# Fitting a nanobody to citrate lyase acyl carrier protein

How do you cover a surface that is both greasy and charged? On citrate lyase acyl carrier protein from Enterobacterales, this site mixes small helical alanines with long arginines, beside an exposed strand edge. A binder must cover the nonpolar patches while compensating for the water it strips from polar groups.

The target sequence: MAGTLESSDVMIRIGPSSEPGIRLELESLVKQQFGAAIEQVVRETLAKLGVERALVSVDDKGALECILRARVQAAALRAAEQTEIQWSAL

The starting nanobody: QVQLQESGGGLVQPGGSLRLSCAASGDTSNIEAMGWYRQAPGHQRELVAVKVIRIGAEYTESVKGRFTISRDNARKMVYLQMNSLKPEDTAVYYCNAMLGPVDDGWTYLVDYWGQGTQVTVSS

This is the structural model for those sequences.
């Protein structure tokens, strides 16, 4: 069965940015209550991975923090494989 | 396209153990994480464990200390060792793979799912 956005609890998209810094767009079913916490998890996760420049889109359906962190990690590593990490042995 | 095949489910007594296995096949080169979710009747599918390749594992709180996710990269397998099983662990367990397709420089996460394997914990 192919994957779907609804089954993932949160959708993460990461793209290249011509400007320094993380440009984050957040949509969330719980944005009023938890938007700041969600943004903090995303930014902290990217910072720990050394991501200093990216466009990031997050569409959250109420994900637990642990899966949000894991999905941001997975997306960032994949994005790095397309630019920097694919040139370095992992 | 990735195909996932679970095995190892069954009936077990409370306090017992099971080891679930998931084989990934097809275009597996873009898998960035694998994990396990579960779904009990009348409930939403919920995360059990996830392993982000090259980083580590995360677990939902109710299974910490009892379940261990592991991966065999050479065989494209992921496992869930479930110890100290409780009736509350009864569910269909689904293997999950997170792929990161890239389109015009953008990375997206897409989930693929297995068919599920039933775990029943009952005395």

Every complex here is a computed model, so the outcomes are predictions too, not measurements. Numbering runs sequentially along each chain, without an antibody scheme. All changes are in the nanobody, whose binding loops are called CDRs, and target residues are identified as such.

## The stem and middle of CDR3

What does p.Met98Ile/p.Val110Glu do, given that Met98 rests on target Arg71 and Val110 on target Gly3? The modelled interaction gets stronger, making this the running best. Ile98 still meets the arginine, while Glu110 has no settled partner. The contacts do not explain the gain.

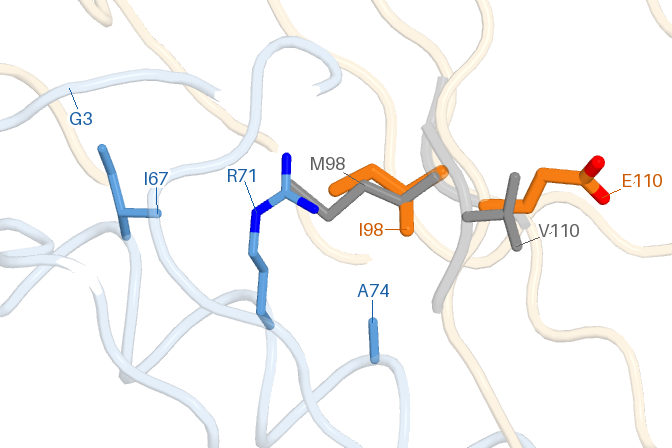
The p.Met98Ile/p.Val110Glu changes near target Gly3 and Arg71, with old side chains gray, new ones orange and target residues blue. These views use one predicted model apiece and draw its polar contacts as dashes; only those that persist from model to model count as bonds in the text.

Val102 touches target Gln82, and Asp111 forms a salt bridge, a pairing of opposite charges, with target Arg71. How does p.Val102Pro/p.Asp111Phe fare? It ranks far lower, with no reliable binding arrangement. Losing the charge or constraining the loop with proline could be responsible.

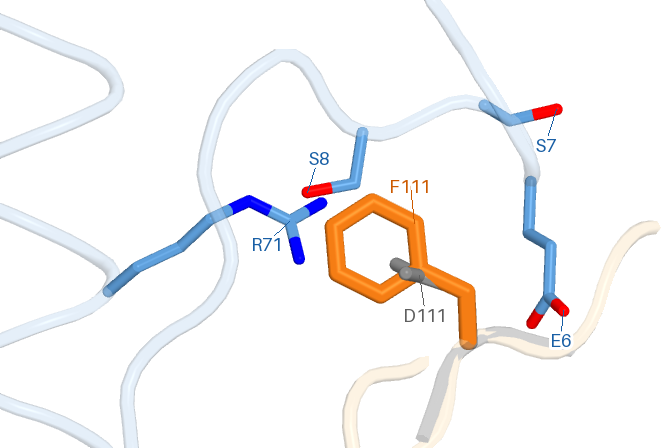
The p.Asp111Phe change, overlaid on the earlier pose near target Ser7 and Arg71.

## CDR2 and the strand-facing side of CDR3

Does p.Ile53Phe matter, when Ile53 only grazes target Leu77? It is predicted to be tolerated, without gain, and is not kept. Phe53 finds no lasting contact, suggesting a peripheral position, although binder Tyr108 loses a hydrogen bond to target Arg13.

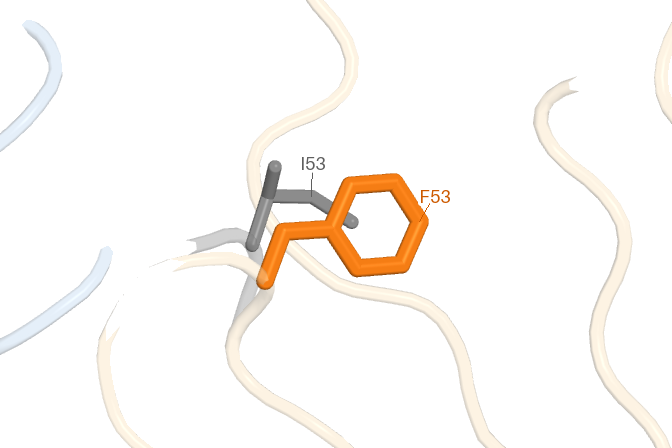
The p.Ile53Phe change, with no target residue close enough to draw.

In the running best, Tyr108 both lies against target Arg13 and hydrogen-bonds to it. What if p.Tyr108Phe removes its hydroxyl? The design ranks about the same, and tyrosine stays. Phe108 preserves the packing, so the hydrogen bond appears dispensable.

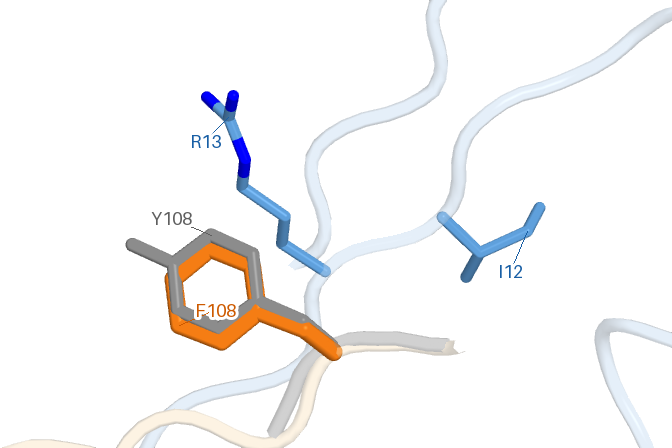
The p.Tyr108Phe change beside target Ile12 and Arg13.

What about p.Tyr108Trp/p.Asp111Lys, which enlarges the ring on target Arg13 and reverses the charge paired with target Arg71? The modelled interaction gets much weaker, and the binder's placement becomes uncertain. Repulsion between lysine and arginine is plausible, though the larger ring may contribute.

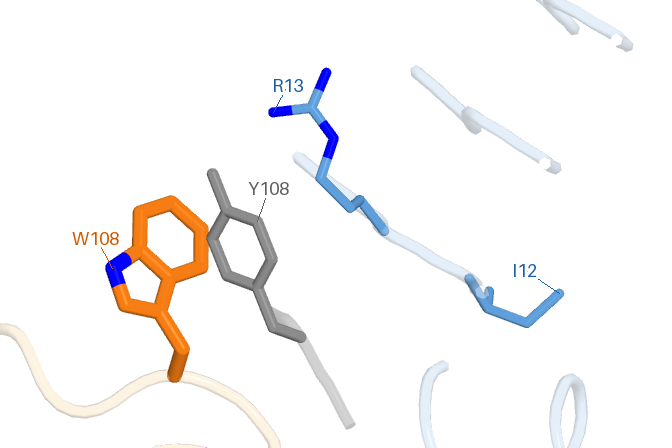
The p.Tyr108Trp change, overlaid on the earlier pose beside target Ile12 and Arg13.

## Between helix and strand

Glu58 touches target Cys66 and pairs with target Arg69, while Gly100 makes a backbone hydrogen bond to target Arg78. What follows from p.Glu58Leu/p.Gly100Tyr? The pair is predicted to be very damaging, and no dependable complex emerges. Leucine cannot keep the salt bridge, and tyrosine may crowd the helix.

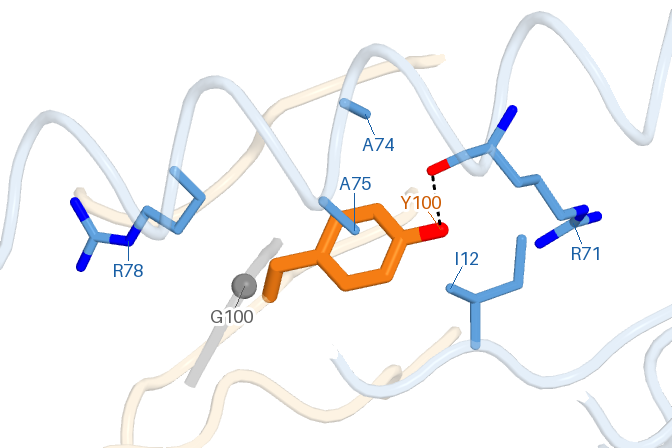
The p.Gly100Tyr change near target Ala74, Ala75 and Arg78.

Can p.Tyr108Asp replace the ring on target Arg13 with an opposite charge? This design ranks lower. Asp108 touches the arginine without forming a salt bridge, so it may be a poor substitute for a broad ring. Added contacts from binder Asn30 to target Arg78 and binder Ile55 to target Leu49 do not compensate.

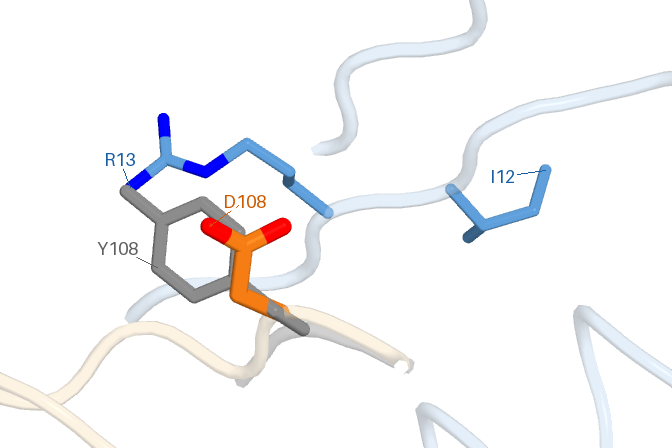
The p.Tyr108Asp change next to target Ile12 and Arg13.

Gly105 skims target Ile14, Gly15 and Pro16, and Asp111 pairs with target Arg71. Where does p.Gly105Leu/p.Asp111Gly land? It ranks far lower and cannot be placed with confidence. The missing charge may matter, as may the bulk added where glycine lets the loop turn.

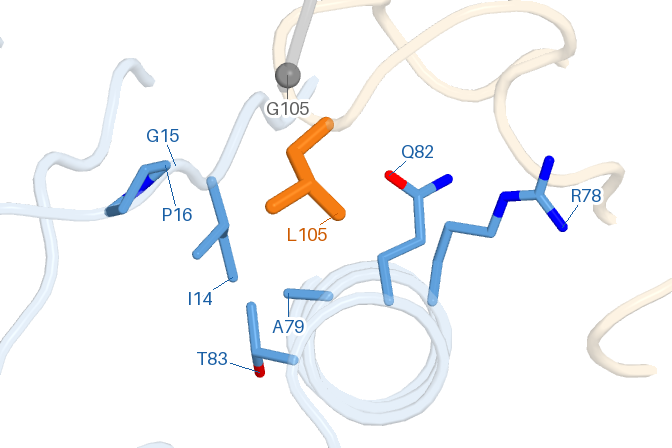
The p.Gly105Leu change near target Ile14, Gly15 and Pro16.

Pro101 has no consistent contact with the target, so does p.Pro101Leu register? It is predicted to be advantageous and joins the running best. Leu101 brushes target Arg78, binder Arg54 gains packing against target Leu77, and binder Tyr108 loses its hold on target Arg13. Releasing proline's backbone constraint may let the loop settle differently.

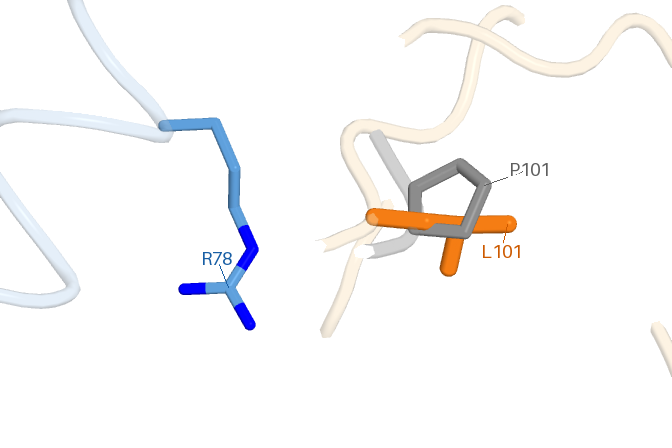
The p.Pro101Leu change beside target Arg78.

## Along the helix face

Glu58 and Asp111 form salt bridges with target Arg69 and Arg71, respectively. What happens when p.Glu58Gln/p.Asp111Phe neutralizes both acids? The modelled interaction gets weaker. Gln58 hydrogen-bonds to target Arg69, and Phe111 lies against target Met11 and Arg71, which binder Ile98 no longer touches. These neutral contacts apparently fall short of the charge pairs.

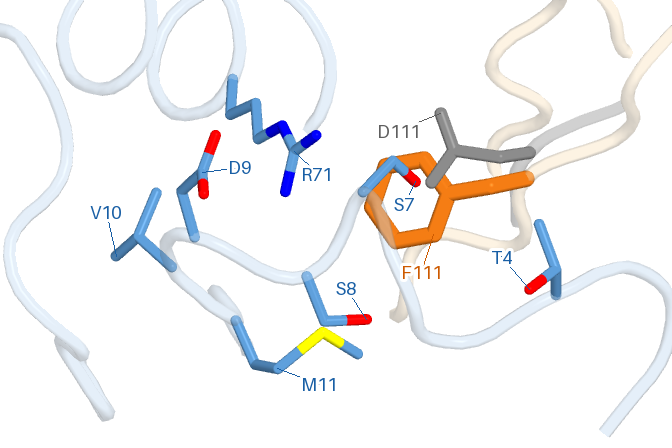
The p.Asp111Phe change near target Met11 and Arg71.

Val52 sits on target Ala70 and Gln73. Thr107 meets target Ala75, Arg78 and Ala79, and bonds backbone to backbone with target Ile14. How does p.Val52Gly/p.Thr107Met compare? It ranks much lower, leaving no trustworthy arrangement to inspect. Glycine may open a gap, while methionine may overfill its space.

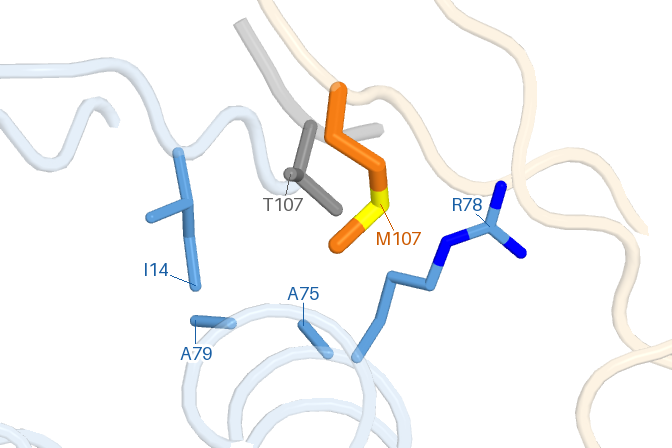
The p.Thr107Met change among target Ile14, Ala75, Arg78 and Ala79.

What comes of p.Val52Glu/p.Arg54Ala, replacing that valine on target Ala70 and Gln73 along with an arginine that contacts target Leu77 and pairs with target Glu81? The modelled interaction gets far weaker. Glu52 keeps the packing and hydrogen-bonds to target Gln73, but Ala54 loses contact. Likely costs are the missing salt bridge and a charge placed against nonpolar surface.

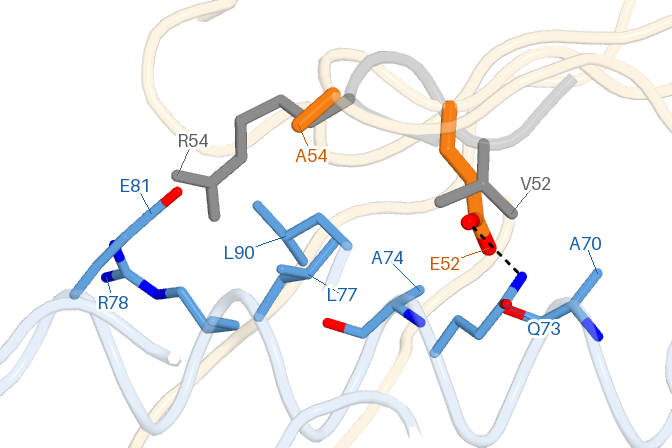
The p.Val52Glu/p.Arg54Ala changes near target Ala70, Gln73, Leu77 and Glu81.

Gly100 bonds through its backbone to target Arg78, and Thr107 lies between target Ile14 and the helix. What is the effect of p.Gly100Ala/p.Thr107Val? The design ranks higher and becomes the running best. Both backbone hydrogen bonds survive, and binder Ala100 and Val102 now rest against target Arg78. Val107 keeps threonine's contacts with a methyl in place of the hydroxyl, which may better suit target Ala75 and Ala79. Either change could carry the gain.

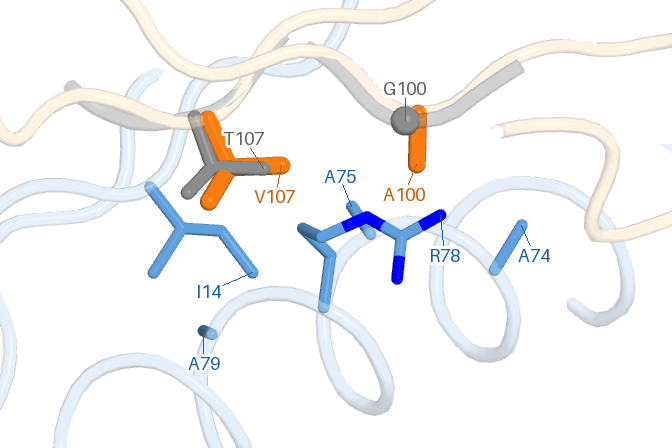
The p.Gly100Ala/p.Thr107Val changes near target Ile14, Ala75, Arg78 and Ala79.

## Around target Ala70 and Arg71

Ile98 leans on target Arg71 while Asp111 balances its charge. How does the site respond to p.Ile98Lys/p.Asp111Thr? The combination is predicted to be severely damaging. Thr111 has no stable contact, and Lys98 puts a positive charge beside the arginine, probably turning attraction into repulsion.

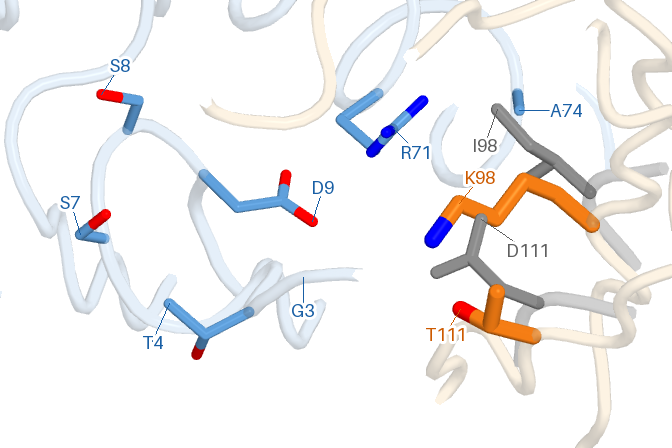
The p.Ile98Lys/p.Asp111Thr changes around target Ser7, Ser8 and Arg71.

Val52 covers target Ala70 and Gln73, while Tyr108 now only grazes target Ile12 and Arg13. What does p.Val52Trp/p.Tyr108Met bring? It ranks far lower. Met108 touches target Arg13, and Trp52 meets target Ala70, Arg71 and Ala74. Contacts also shift at binder Asn30, Glu32 and Ile55, suggesting that the large ring displaces nearby loops.

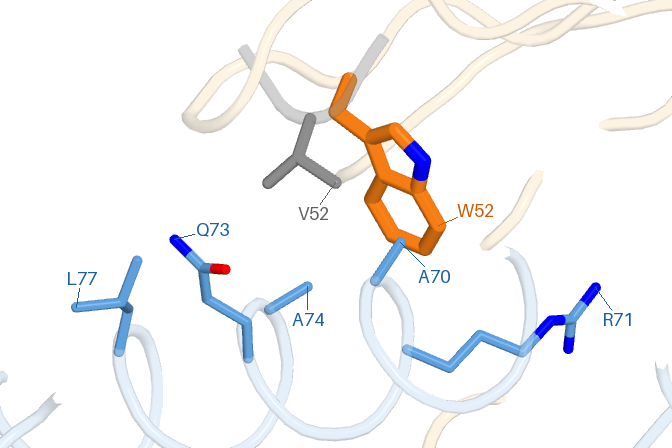
The p.Val52Trp change against target Ala70, Arg71, Gln73 and Ala74.

And p.Val52Thr/p.Ala100Met, which alters the valine on target Ala70 and Gln73 and the alanine on target Arg78? The modelled interaction gets much weaker, with no clear binding geometry. Threonine may be too polar, or methionine too long, for its position.

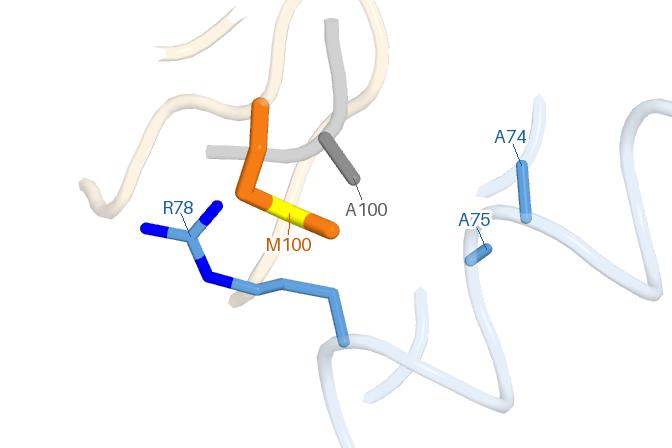
The p.Ala100Met change near target Ala74, Ala75 and Arg78.

What if p.Ile98Val/p.Asp111Glu shortens the side chain resting on target Arg71 and lengthens the acid paired with it? This is predicted to be tolerated, leaving the running best unchanged. Both interactions persist, and Glu111 also reaches target Ser7 and Ser8. Chemical character seems to matter more here than exact length.

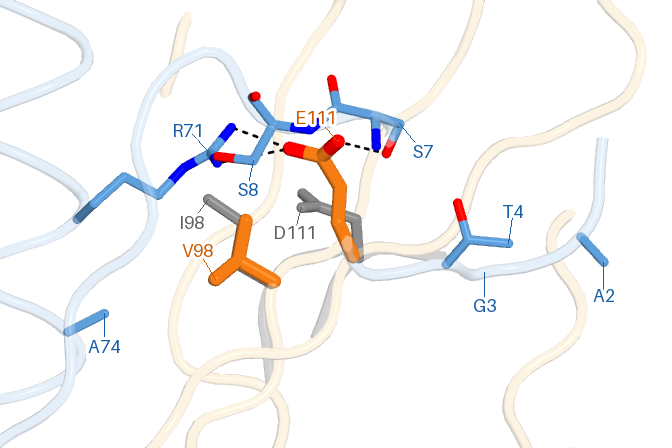
The p.Ile98Val/p.Asp111Glu changes beside target Ser7, Ser8 and Arg71.

With Val52 on target Ala70 and Gln73, and Val102 on target Arg78 and Gln82, how does p.Val52Pro/p.Val102Phe do? It ranks much lower. Pro52 loses steady contact and Phe102 retains only target Gln82, while binder Asn30 and Glu32 lose their bonds to target Arg78. The loops probably sit less snugly along the helix.

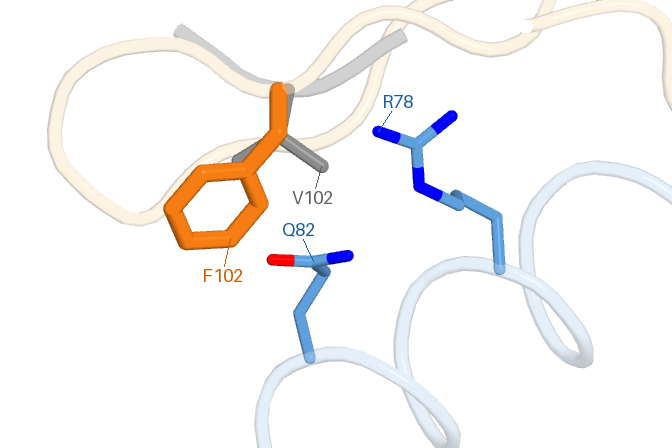
The p.Val102Phe change beside target Arg78 and Gln82.

## The whole interface

The best design overall carries p.Met98Ile/p.Gly100Ala/p.Pro101Leu/p.Thr107Val/p.Val110Glu. It ranks far higher than the start, and its interface is predicted with confidence.

Its sequence: QVQLQESGGGLVQPGGSLRLSCAASGDTSNIEAMGWYRQAPGHQRELVAVKVIRIGAEYTESVKGRFTISRDNARKMVYLQMNSLKPEDTAVYYCNAILALVDDGWVYLEDYWGQGTQVTVSS

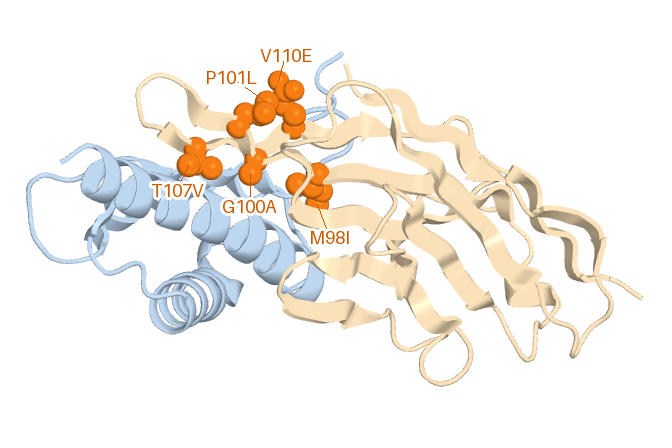
The final complex, with the target pale blue, the binder pale orange and side chains that differ from the start as orange spheres.

The predictions favor compact nonpolar side chains against the helix: valine at binder position 52, isoleucine or valine at 98, and alanine at 100 together with valine at 107. Leucine is preferred to proline at 101. Binder Ile55, Trp106 and Leu109 supply further packing, though no design tests them, and the Val107 backbone bonds to the target strand.

Around this core, the models favor complementary charges: an acid at binder position 111 for target Arg71, Glu58 for target Arg69, and Arg54 for target Glu81. At binder position 108, tyrosine and phenylalanine both outrank aspartate.

The changes to avoid are removing those salt bridges, putting lysine near target Arg71, adding a large side chain at 100 and replacing Val52. Each of these warnings comes from paired changes, so the predicted cost of any single one remains an inference.